The target is a DNA-binding PadR family transcriptional regulator from Nonomuraea fuscirosea.

Target sequence: MARGNQELSRCADVALLVLISLAEGQKHGYRMIGDIEEFSGTSLEPGTLYGKLMRLAEDGLIEAVQSVERHRPYRITEAGRDALREQLDLLRRIERAGVDRVALKPA

Starting antibody Fv, with its heavy (HC) and light (LC) chains each numbered sequentially: VH: QVQLVQSGAEVKKPGASVKVSCKASGYTYDIDSMHWVRQAPGQGLEWMGRIMVDLDRTKYAPRLQDRVTMTRDTSTSTVYMELSSLRSEDTAVYYCARSLYSEDDYNNEMKYWGQGTTVTVSS VL: DVVMTQSPLSLPVTLGQPASISCKSSQSLVDSDGDTHLNWFQQRPGQSPRRLIYKVSNRASGVPDRFSGSGSGTDFTLKISRVEAEDVGVYYCMQGLEGPYTFGQGTRLEIK

Co-folded model of the target and the binder:
């Protein structure tokens, strides 16, 4: 159905989507899948999500929260919030340029 | 020791429905996905869909999505696959296969398989 | 749908000799982090499938080291360094990058 738009719909970086979800509050991976689908329409496979979580944690942008439970939720770090703000500012500039230019008429 | 036990063999007529169960041993992982894969006689494996048990979210193969429904009963650790409007081409062994993901153990995609349930569709 | 194509479909092998199975995908199986979502399964006669290899080259728990996987992007290979009688069965590759998940046609390994 939307196959022709799939490259564009995947322009949103999965790392960005994870950081947005965790900026709302700490949560387990299954909650992230639901939240991301809800706000972005992006359907993530669990293997892709957990690979991304590993890399974001290695980069210090998120961390597993210490818990007495067997499985731990994740939270965004201060470095992660900073990275998120920078990316959101960039996307805002990109969105503005796109909106302005799509409205132009050929000379 | 993850074990998946499926319901017994079924014989159905064309146009009927079948509902196959898959009971899992109950570890709680962050994500527990149950996949259904079928295999017609002498043929290869076909992925039918999966349910993310904790979220009650499904994804189905497009060829089957009009006829397949996957549900779960968390109180009995059982997942069900129902296939409606059966045709002779639906004669197959139906397998459940379980993926489990957590922070320390996320390489378990379709690692655990049920014993299979033979469904025969004949007039 | 991502099409997975295996060759050969029938592989008679002399006991103790190596075996090699090819799998090709119609599109890249690499995700944005560089992980490749290619799996190999073994189905012995009369049994359910058993996972052998995940993410191209990682052996699942309990799989003998005579099994190895390799490849990149769209071209993958499963190798058995010395075929044993217990290796008889059908071998499937599967992509898990995007739904619907898809399997190759299967390669039937037999001892000649």
């Amino acid at each position: 159905m939307a196959r022709g738009n799939q490259e564009l719909s995947r322009c949103a970086d999965v790392a960005l989507l994870v950081l947005i979800s965790l900026a709302e509050g700490q949560k387990h991976g299954y909650r992230m899948i639901g939240d991301i689908e809800e706000f972005s329409g992006t359907s993530l496979e669990p293997g892709t999500l957990y690979g991304k979580l590993m890399r974001l944690a290695e980069d210090g942008l998120i961390e597993a929260v210490q818990s007495v439970e067997r499985h731990r939720p994740y939270r965004i770090t201060e470095a992660g919030r900073d990275a998120l703000r920078e990316q959101l500012d960039l996307l805002r500039r990109i969105e503005r340029a796109g909106v302005d230019r799509v409205a132009l008429k050929p000379a | 020791q993850v074990q998946l036990v499926q319901s017994g063999a079924e014989v159905k007529k064309p146009g009927a429905s079948v509902k196959v169960s898959c009971k899992a041993s109950g570890y709680t992982y962050d994500i527990d996905s149950m996949h259904w894969v079928r295999q017609a006689p002498g043929q290869g494996l076909e992925w039918m869909g999966r349910i993310m048990v904790d979220l009650d979210r499904t994804k189905y193969a497009p060829r089957l999505q009009d006829r397949v429904t996957m549900t779960r009963d968390t109180s009995t650790s059982t997942v069900y696959m129902e296939l409606s409007s059966l045709r002779s081409e639906d004669t197959a062994v139906y397998y459940c296969a379980r993926s489990l993901y957590s922070e320390d153990d996320y390489n378990n995609e379709m690692k655990y398989w049920g014993q299979g349930t033979t469904v025969t569709v004949s007039s | 749908d991502v099409v997975m194509t295996q060759s050969p479909l029938s592989l008679p092998v002399t006991l103790g000799q190596p075996a090699s199975i090819s799998c090709k995908s119609s599109q890249s199986l690499v995700d944005s982090d560089g992980d490749t979502h290619l799996n190999w399964f073994q189905q012995r006669p009369g049994q359910s499938p058993r996972r052998l290899i995940y993410k191209v080259s990682n052996r699942a728990s309990g799989v003998p080291d005579r099994f190895s996987g390799s490849g990149s992007g769209t071209d993958f290979t499963l190798k058995i360094s010395r075929v044993e009688a217990e290796d008889v069965g059908v071998y499937y590759c599967m992509q898990g990058l995007e739904g619907p998940y898809t399997f190759g046609q299967g390669t039937r390994l037999e001892i000649k």

All structures and effects on binding here are a prediction model's educated guesses, not measurements.

Weaker or stronger: the binder with HC Y106F, LC G34D and LC H37Y? Weaker, by prediction, so the start remains the running best. HC Phe106 keeps the tyrosine's contacts with target Tyr50 and Met54 and adds Gly51, while neither LC position engages much before or after. Elsewhere, HC Asp30 trades target His28 and Gly29 for His71, which may be the cost.

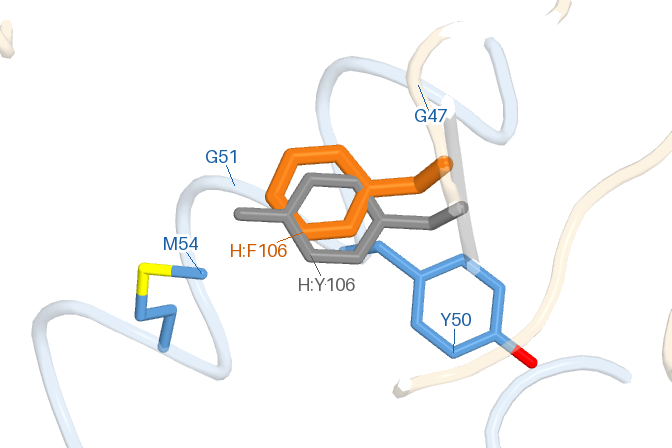
HC Y106F, with the old side chain gray, the new one orange, and target Gly47, Tyr50, Gly51 and Met54 blue. Throughout, dashed lines are the polar contacts of just the one model drawn; some don't hold up in repeat predictions, and the text doesn't count them.

How does the design with HC D30E and LC D35N compare with the running best? Its predicted affinity is a close match, and it is set aside. HC Glu30 exchanges target Tyr50 for Tyr30 and His71. Both LC salt bridges to target Arg55, from positions 35 and 33, disappear, which suggests they are dispensable.

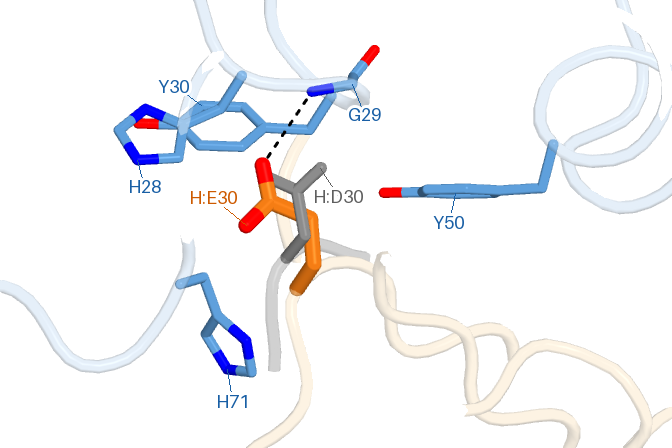
HC D30E beside target His28, Gly29, Tyr30, Tyr50 and His71.

Would you keep or drop the design with HC D30E, HC Y106R and LC D33E? Drop it; predicted binding suffers. HC Arg106 still lies against target Tyr50 and Met54, and LC Glu33 still pairs with target Lys52 and Arg55. The clearest loss is at HC 30, which no longer hydrogen-bonds to target Gly29 or Tyr50.

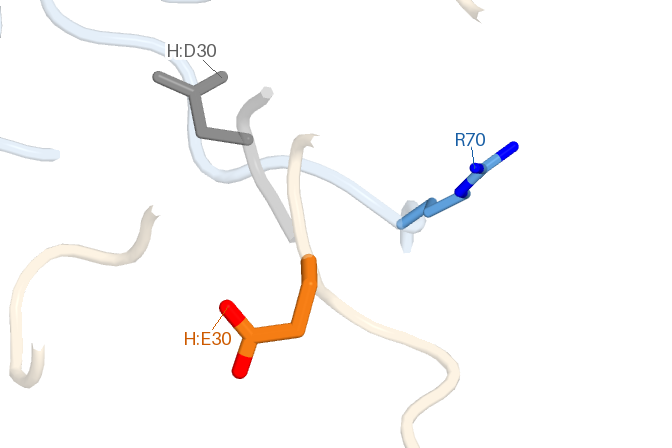
HC D30E near target Arg70, with the old binder laid onto the new pose.

True or false: HC S102I with LC D35M would boost affinity? False; predicted affinity falls sharply. HC Ser102 only grazes target Tyr50 and His71, while LC Asp35 pairs with target Arg55. With both made hydrophobic, no reliable binding pose emerges, so there are no new contacts to explain the fall.

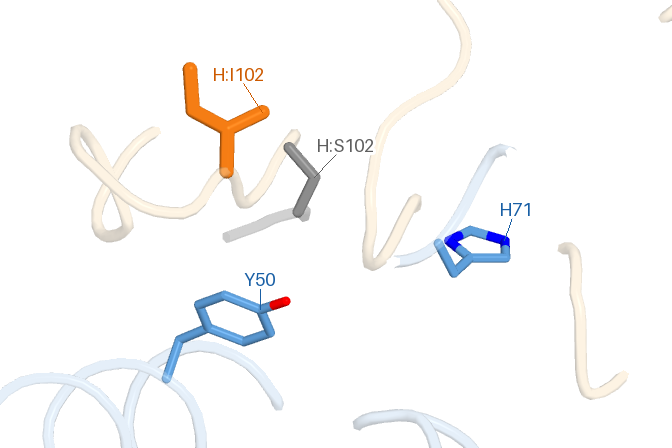
HC S102I with target Tyr50 and His71.

Assume HC D54E, HC R57L and LC D33S are introduced. Is binding predicted to drop? No, it is predicted to rise, and this becomes the running best. HC Glu54 stays against target Tyr30, and HC Leu57 gives up a salt bridge to target Glu37. LC Ser33 replaces the salt bridges to target Lys52 and Arg55 with hydrogen bonds, the latter through backbone. Exposed charge pairs often barely repay the cost of shedding water, which may apply here.

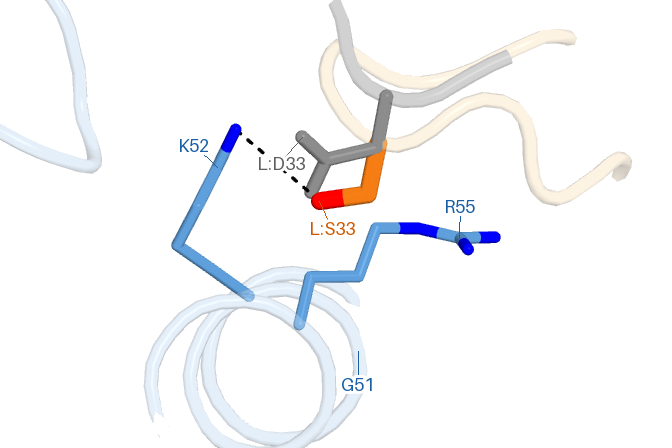
LC D33S beside target Gly51, Lys52 and Arg55.

Weaker or stronger with HC E103D, LC S33E and LC D35N? Predicted weaker. HC Asp103 retains the salt bridge to target Arg72. LC Glu33 restores charge pairing with target Lys52 and Arg55, but LC Asn35 lets go of that arginine, and HC Asp30 loses its bond to the backbone of target Tyr30.

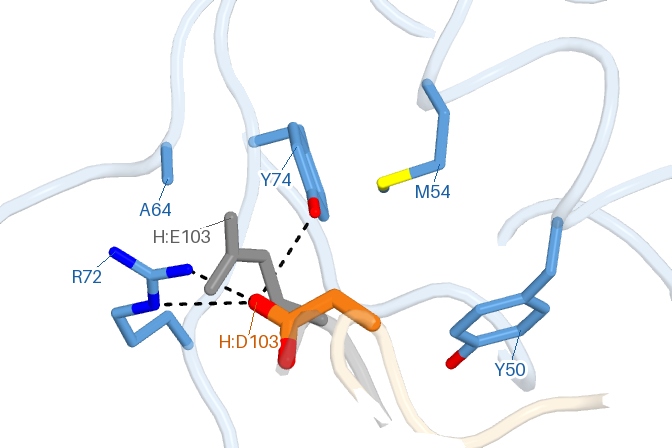
HC E103D among target Tyr50, Met54, Arg72 and Tyr74.

How does the design with HC D30E and HC L55I stand against the running best? About level in predicted affinity, so it is not carried forward. HC Glu30 holds target Tyr50 but loses the backbone bonds to Gly29 and Tyr30, while HC Ile55 keeps target Tyr30 and leaves Ile33. A new bond from LC Ser32 to target Lys52 may compensate.

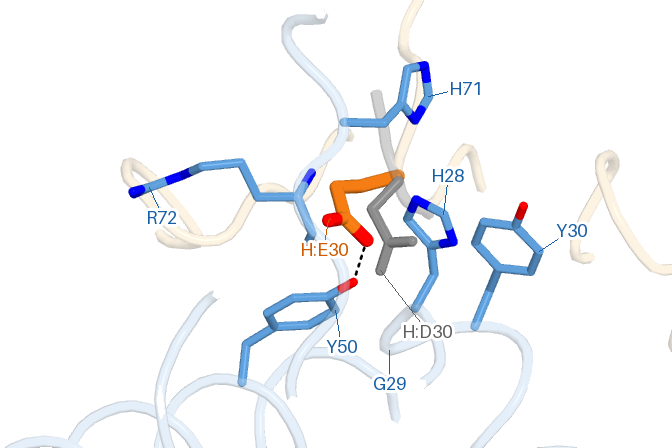
HC D30E with target His28, Gly29, Tyr30, Tyr50, His71 and Arg72.

Would you keep HC T28Q, HC R50M and HC Y106F? Either way; predicted binding hardly shifts, and the running best stays. HC Gln28 gains a backbone hydrogen bond with target His71, HC Met50 forfeits the salt bridge to target Glu45, and HC Phe106 still covers target Tyr50 and Met54. Neither that bridge nor the lost hydroxyl seems essential.

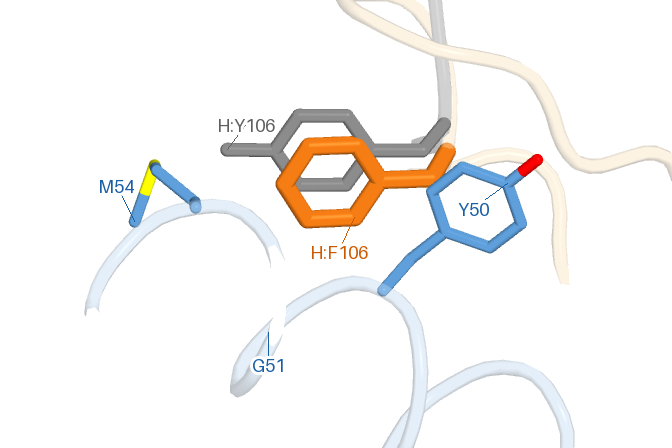
HC Y106F against target Tyr50, Gly51 and Met54.

True or false: HC Y101T with LC E98Y would raise affinity? False; computed affinity goes down. The ring of HC Tyr101 spans target Pro46, Gly47 and Tyr50, whereas threonine misses the glycine. Glycine leaves a helix's backbone exposed, a surface that plausibly suits a flat ring. LC Tyr98 finds no lasting partner.

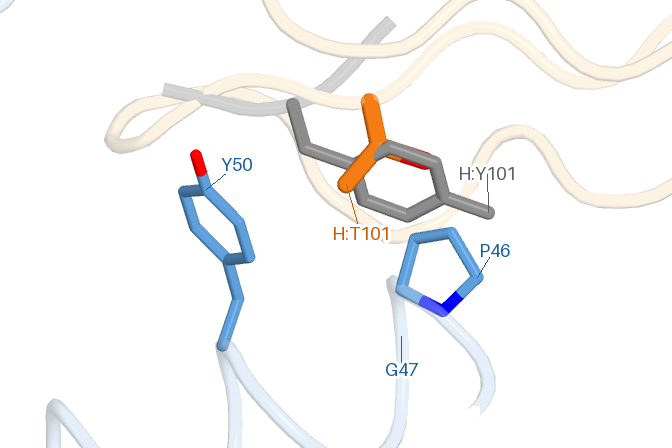
HC Y101T beside target Pro46, Gly47 and Tyr50.

Suppose HC D104Y and LC S33L go in. Is binding predicted to drop? Yes, it is. HC Tyr104 loses the aspartate's salt bridge to target Arg72. LC Leu33 rests on target Gly51 and Lys52 but lacks the serine's hydrogen bonds to Lys52 and Arg55. Hydrophobic bulk seems a poor trade at these basic patches.

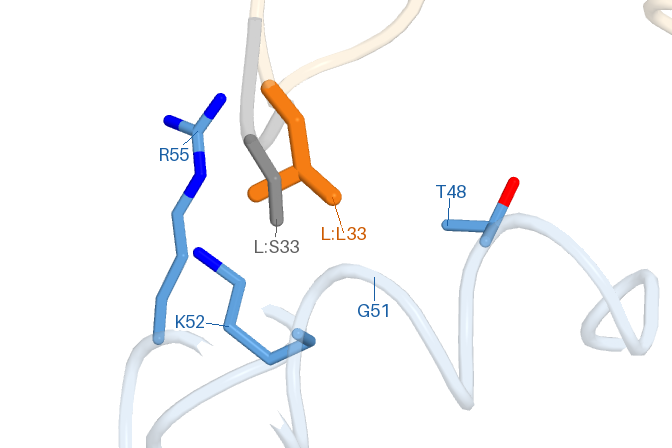
LC S33L among target Thr48, Gly51, Lys52 and Arg55.

Weaker or stronger: the binder with HC Y29P and LC S33D? Weaker, the prediction says, although LC Asp33 regains a salt bridge to target Lys52. HC 29 scarcely meets the target in either form, but neighboring HC Asp30 loses its bonds to the backbone of target Gly29 and Tyr30. Proline may be distorting the loop.

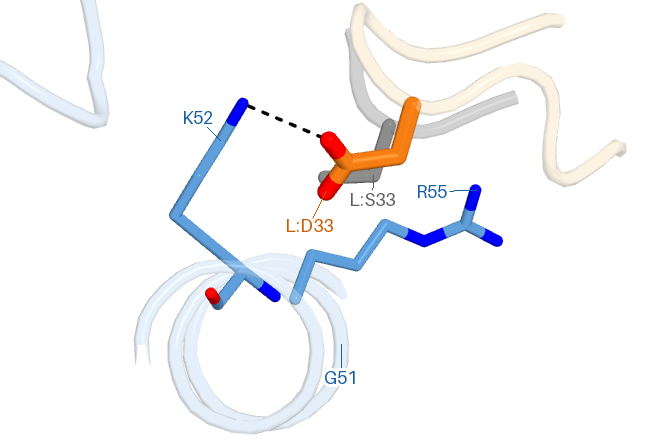
LC S33D near target Gly51, Lys52 and Arg55.

How does the design with HC D30E, HC M52I and LC G99Y compare? It is predicted to outperform the running best, and takes its place. LC Tyr99 lies against target Ser43 and Glu45, where glycine offers almost nothing. HC Ile52 keeps target Ile33 but leaves Pro46, and HC Glu30 retains bonds to target Gly29 and Tyr50. The new ring may outweigh the loss of the salt bridges from HC Arg50 and Lys59 to target Glu45, though its share cannot be separated.

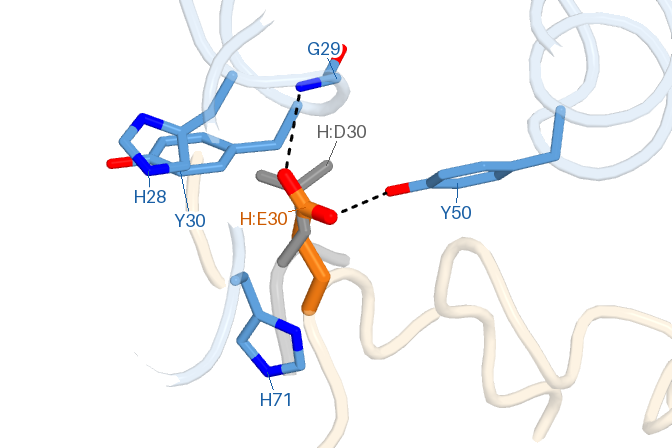
HC D30E among target His28, Gly29, Tyr30, Tyr50 and His71.

Keep or drop HC Y101F, HC S102D and HC E103D? Drop them; modelled binding suffers. HC Phe101 preserves the ring's packing, and HC Asp102 gains a salt bridge to target Arg70. However, the shorter HC Asp103 only brushes target Tyr50, where glutamate packs. That, or the missing hydroxyl at HC 101, may matter more.

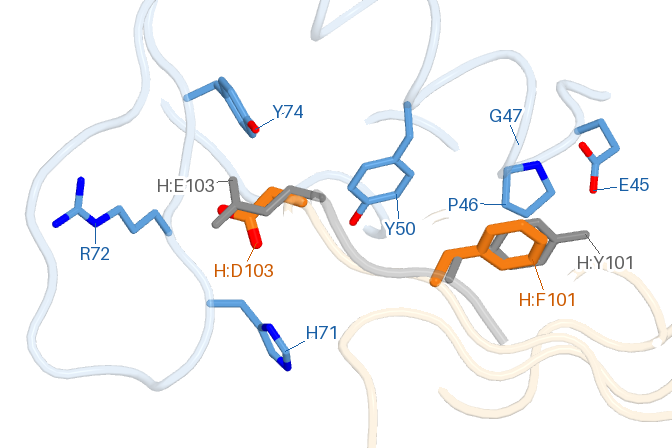
HC E103D and Y101F with target Glu45, Pro46, Gly47, Tyr50, Arg72 and Tyr74.

True or false: HC L55I with HC E109A would boost affinity? True; predicted affinity goes up, giving a new running best. HC Ile55 again keeps target Tyr30 and leaves Ile33, while HC Ala109 removes a negative charge near target Glu45. Since the earlier design containing L55I comes out level, relief of repulsion is the likelier explanation.

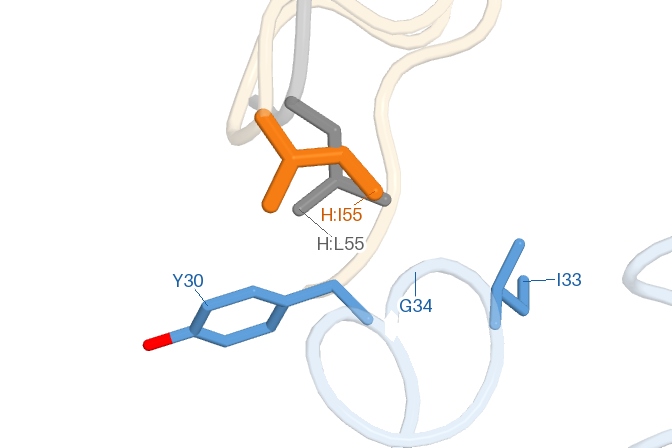
HC L55I beside target Tyr30, Ile33 and Gly34.

Assume HC Y29T and HC I31Q are introduced. Is binding predicted to drop? Yes, steeply. HC Ile31 sits among target Tyr30, Pro46 and Tyr50, whereas neither new residue holds any contact, and HC Glu30 loses its hydrogen bonds too. A polar amide probably suits this hydrophobic patch poorly, though the mutation at HC 29 may also unsettle the loop.

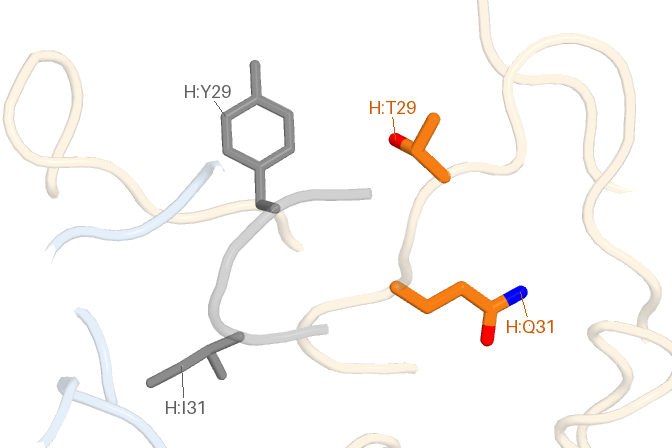
HC I31Q and Y29T, with the old binder laid onto the new pose and no target residue close enough to draw.

Weaker or stronger with HC E54D, LC S33D and LC Y99G? Much weaker, by prediction. All three restore starting residues. HC Asp54 still touches target Tyr30, but LC Gly99 surrenders the packing against target Ser43 and Glu45, and HC Tyr101 loses its bond to that glutamate. Salt bridges return at target Lys52 and Glu45, apparently without making up the difference.

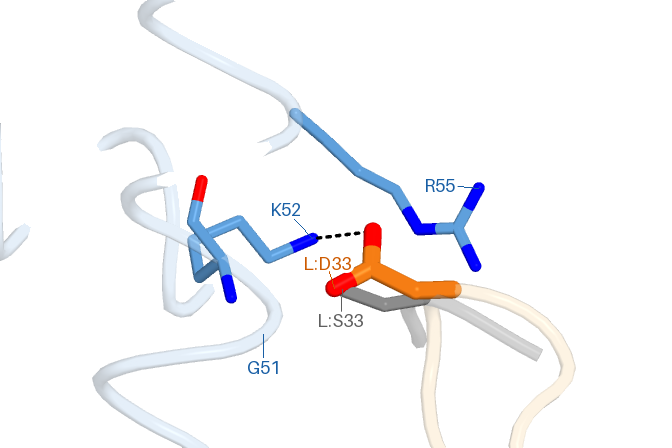
LC S33D with target Gly51, Lys52 and Arg55.

How does the design with HC E30D, HC I31F and LC S33D compare with the running best? It falls far short in predicted affinity. HC Phe31 loses the isoleucine's hydrophobic contacts, and HC Asp30 leaves the target's Gly29 and Tyr50 for Arg70. The ring may be too bulky for the site, and the salt bridges from LC Asp33 to target Lys52 and Arg55 bring no rescue.

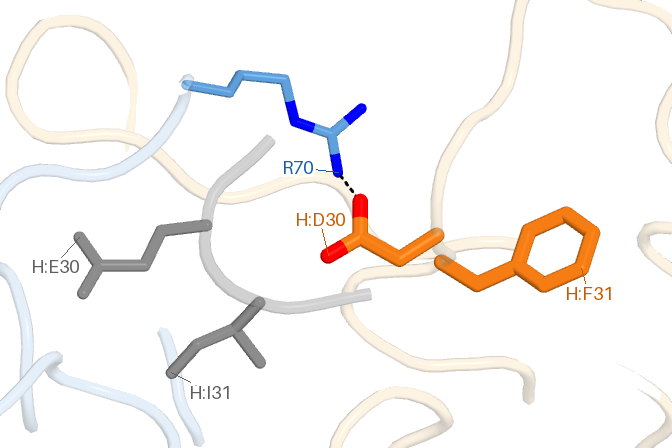
HC I31F and E30D near target Arg70, with the old binder laid onto the new pose.

The best design overall carries HC D30E, M52I, D54E, L55I, R57L and E109A, with LC D33S and G99Y. Its interface is confidently modelled, and it is predicted to bind far better than the start.

Final sequence: VH: QVQLVQSGAEVKKPGASVKVSCKASGYTYEIDSMHWVRQAPGQGLEWMGRIIVEIDLTKYAPRLQDRVTMTRDTSTSTVYMELSSLRSEDTAVYYCARSLYSEDDYNNAMKYWGQGTTVTVSS VL: DVVMTQSPLSLPVTLGQPASISCKSSQSLVDSSGDTHLNWFQQRPGQSPRRLIYKVSNRASGVPDRFSGSGSGTDFTLKISRVEAEDVGVYYCMQGLEYPYTFGQGTRLEIK

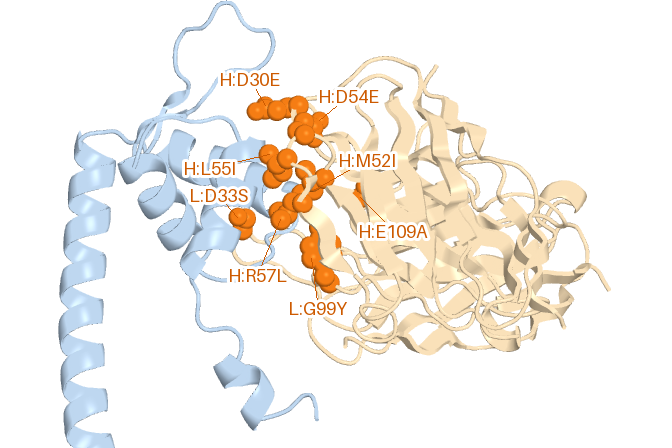
The final complex, with the target pale blue, the binder pale orange and the mutated side chains as orange spheres.

So what does this target want? Since the mutations come in groups, each preference is an inference. The predictions favor a hydrophobic center: isoleucine at HC 31 against target Tyr30, Pro46 and Tyr50, aromatic rings at HC 101 and 106 along the target helix from Pro46 to Met54, and aliphatic side chains at HC 52 and 55 for target Ile33 and Tyr30.

Around that center, they favor an acid at HC 30 bonding to target Gly29 and Tyr50, glutamate at HC 103 reaching target Tyr50 and Arg72, tyrosine at LC 99 over target Ser43 and Glu45, and a small, neutral serine at LC 33 beside target Lys52 and Arg55.

They argue against polar or bulky replacements at HC 31, replacing HC Tyr29, shrinking HC Tyr101, leaving an acid at HC 109 near target Glu45, and putting an acid or leucine at LC 33. Above all, they discourage giving up close packing and hydrogen bonds for extra salt bridges.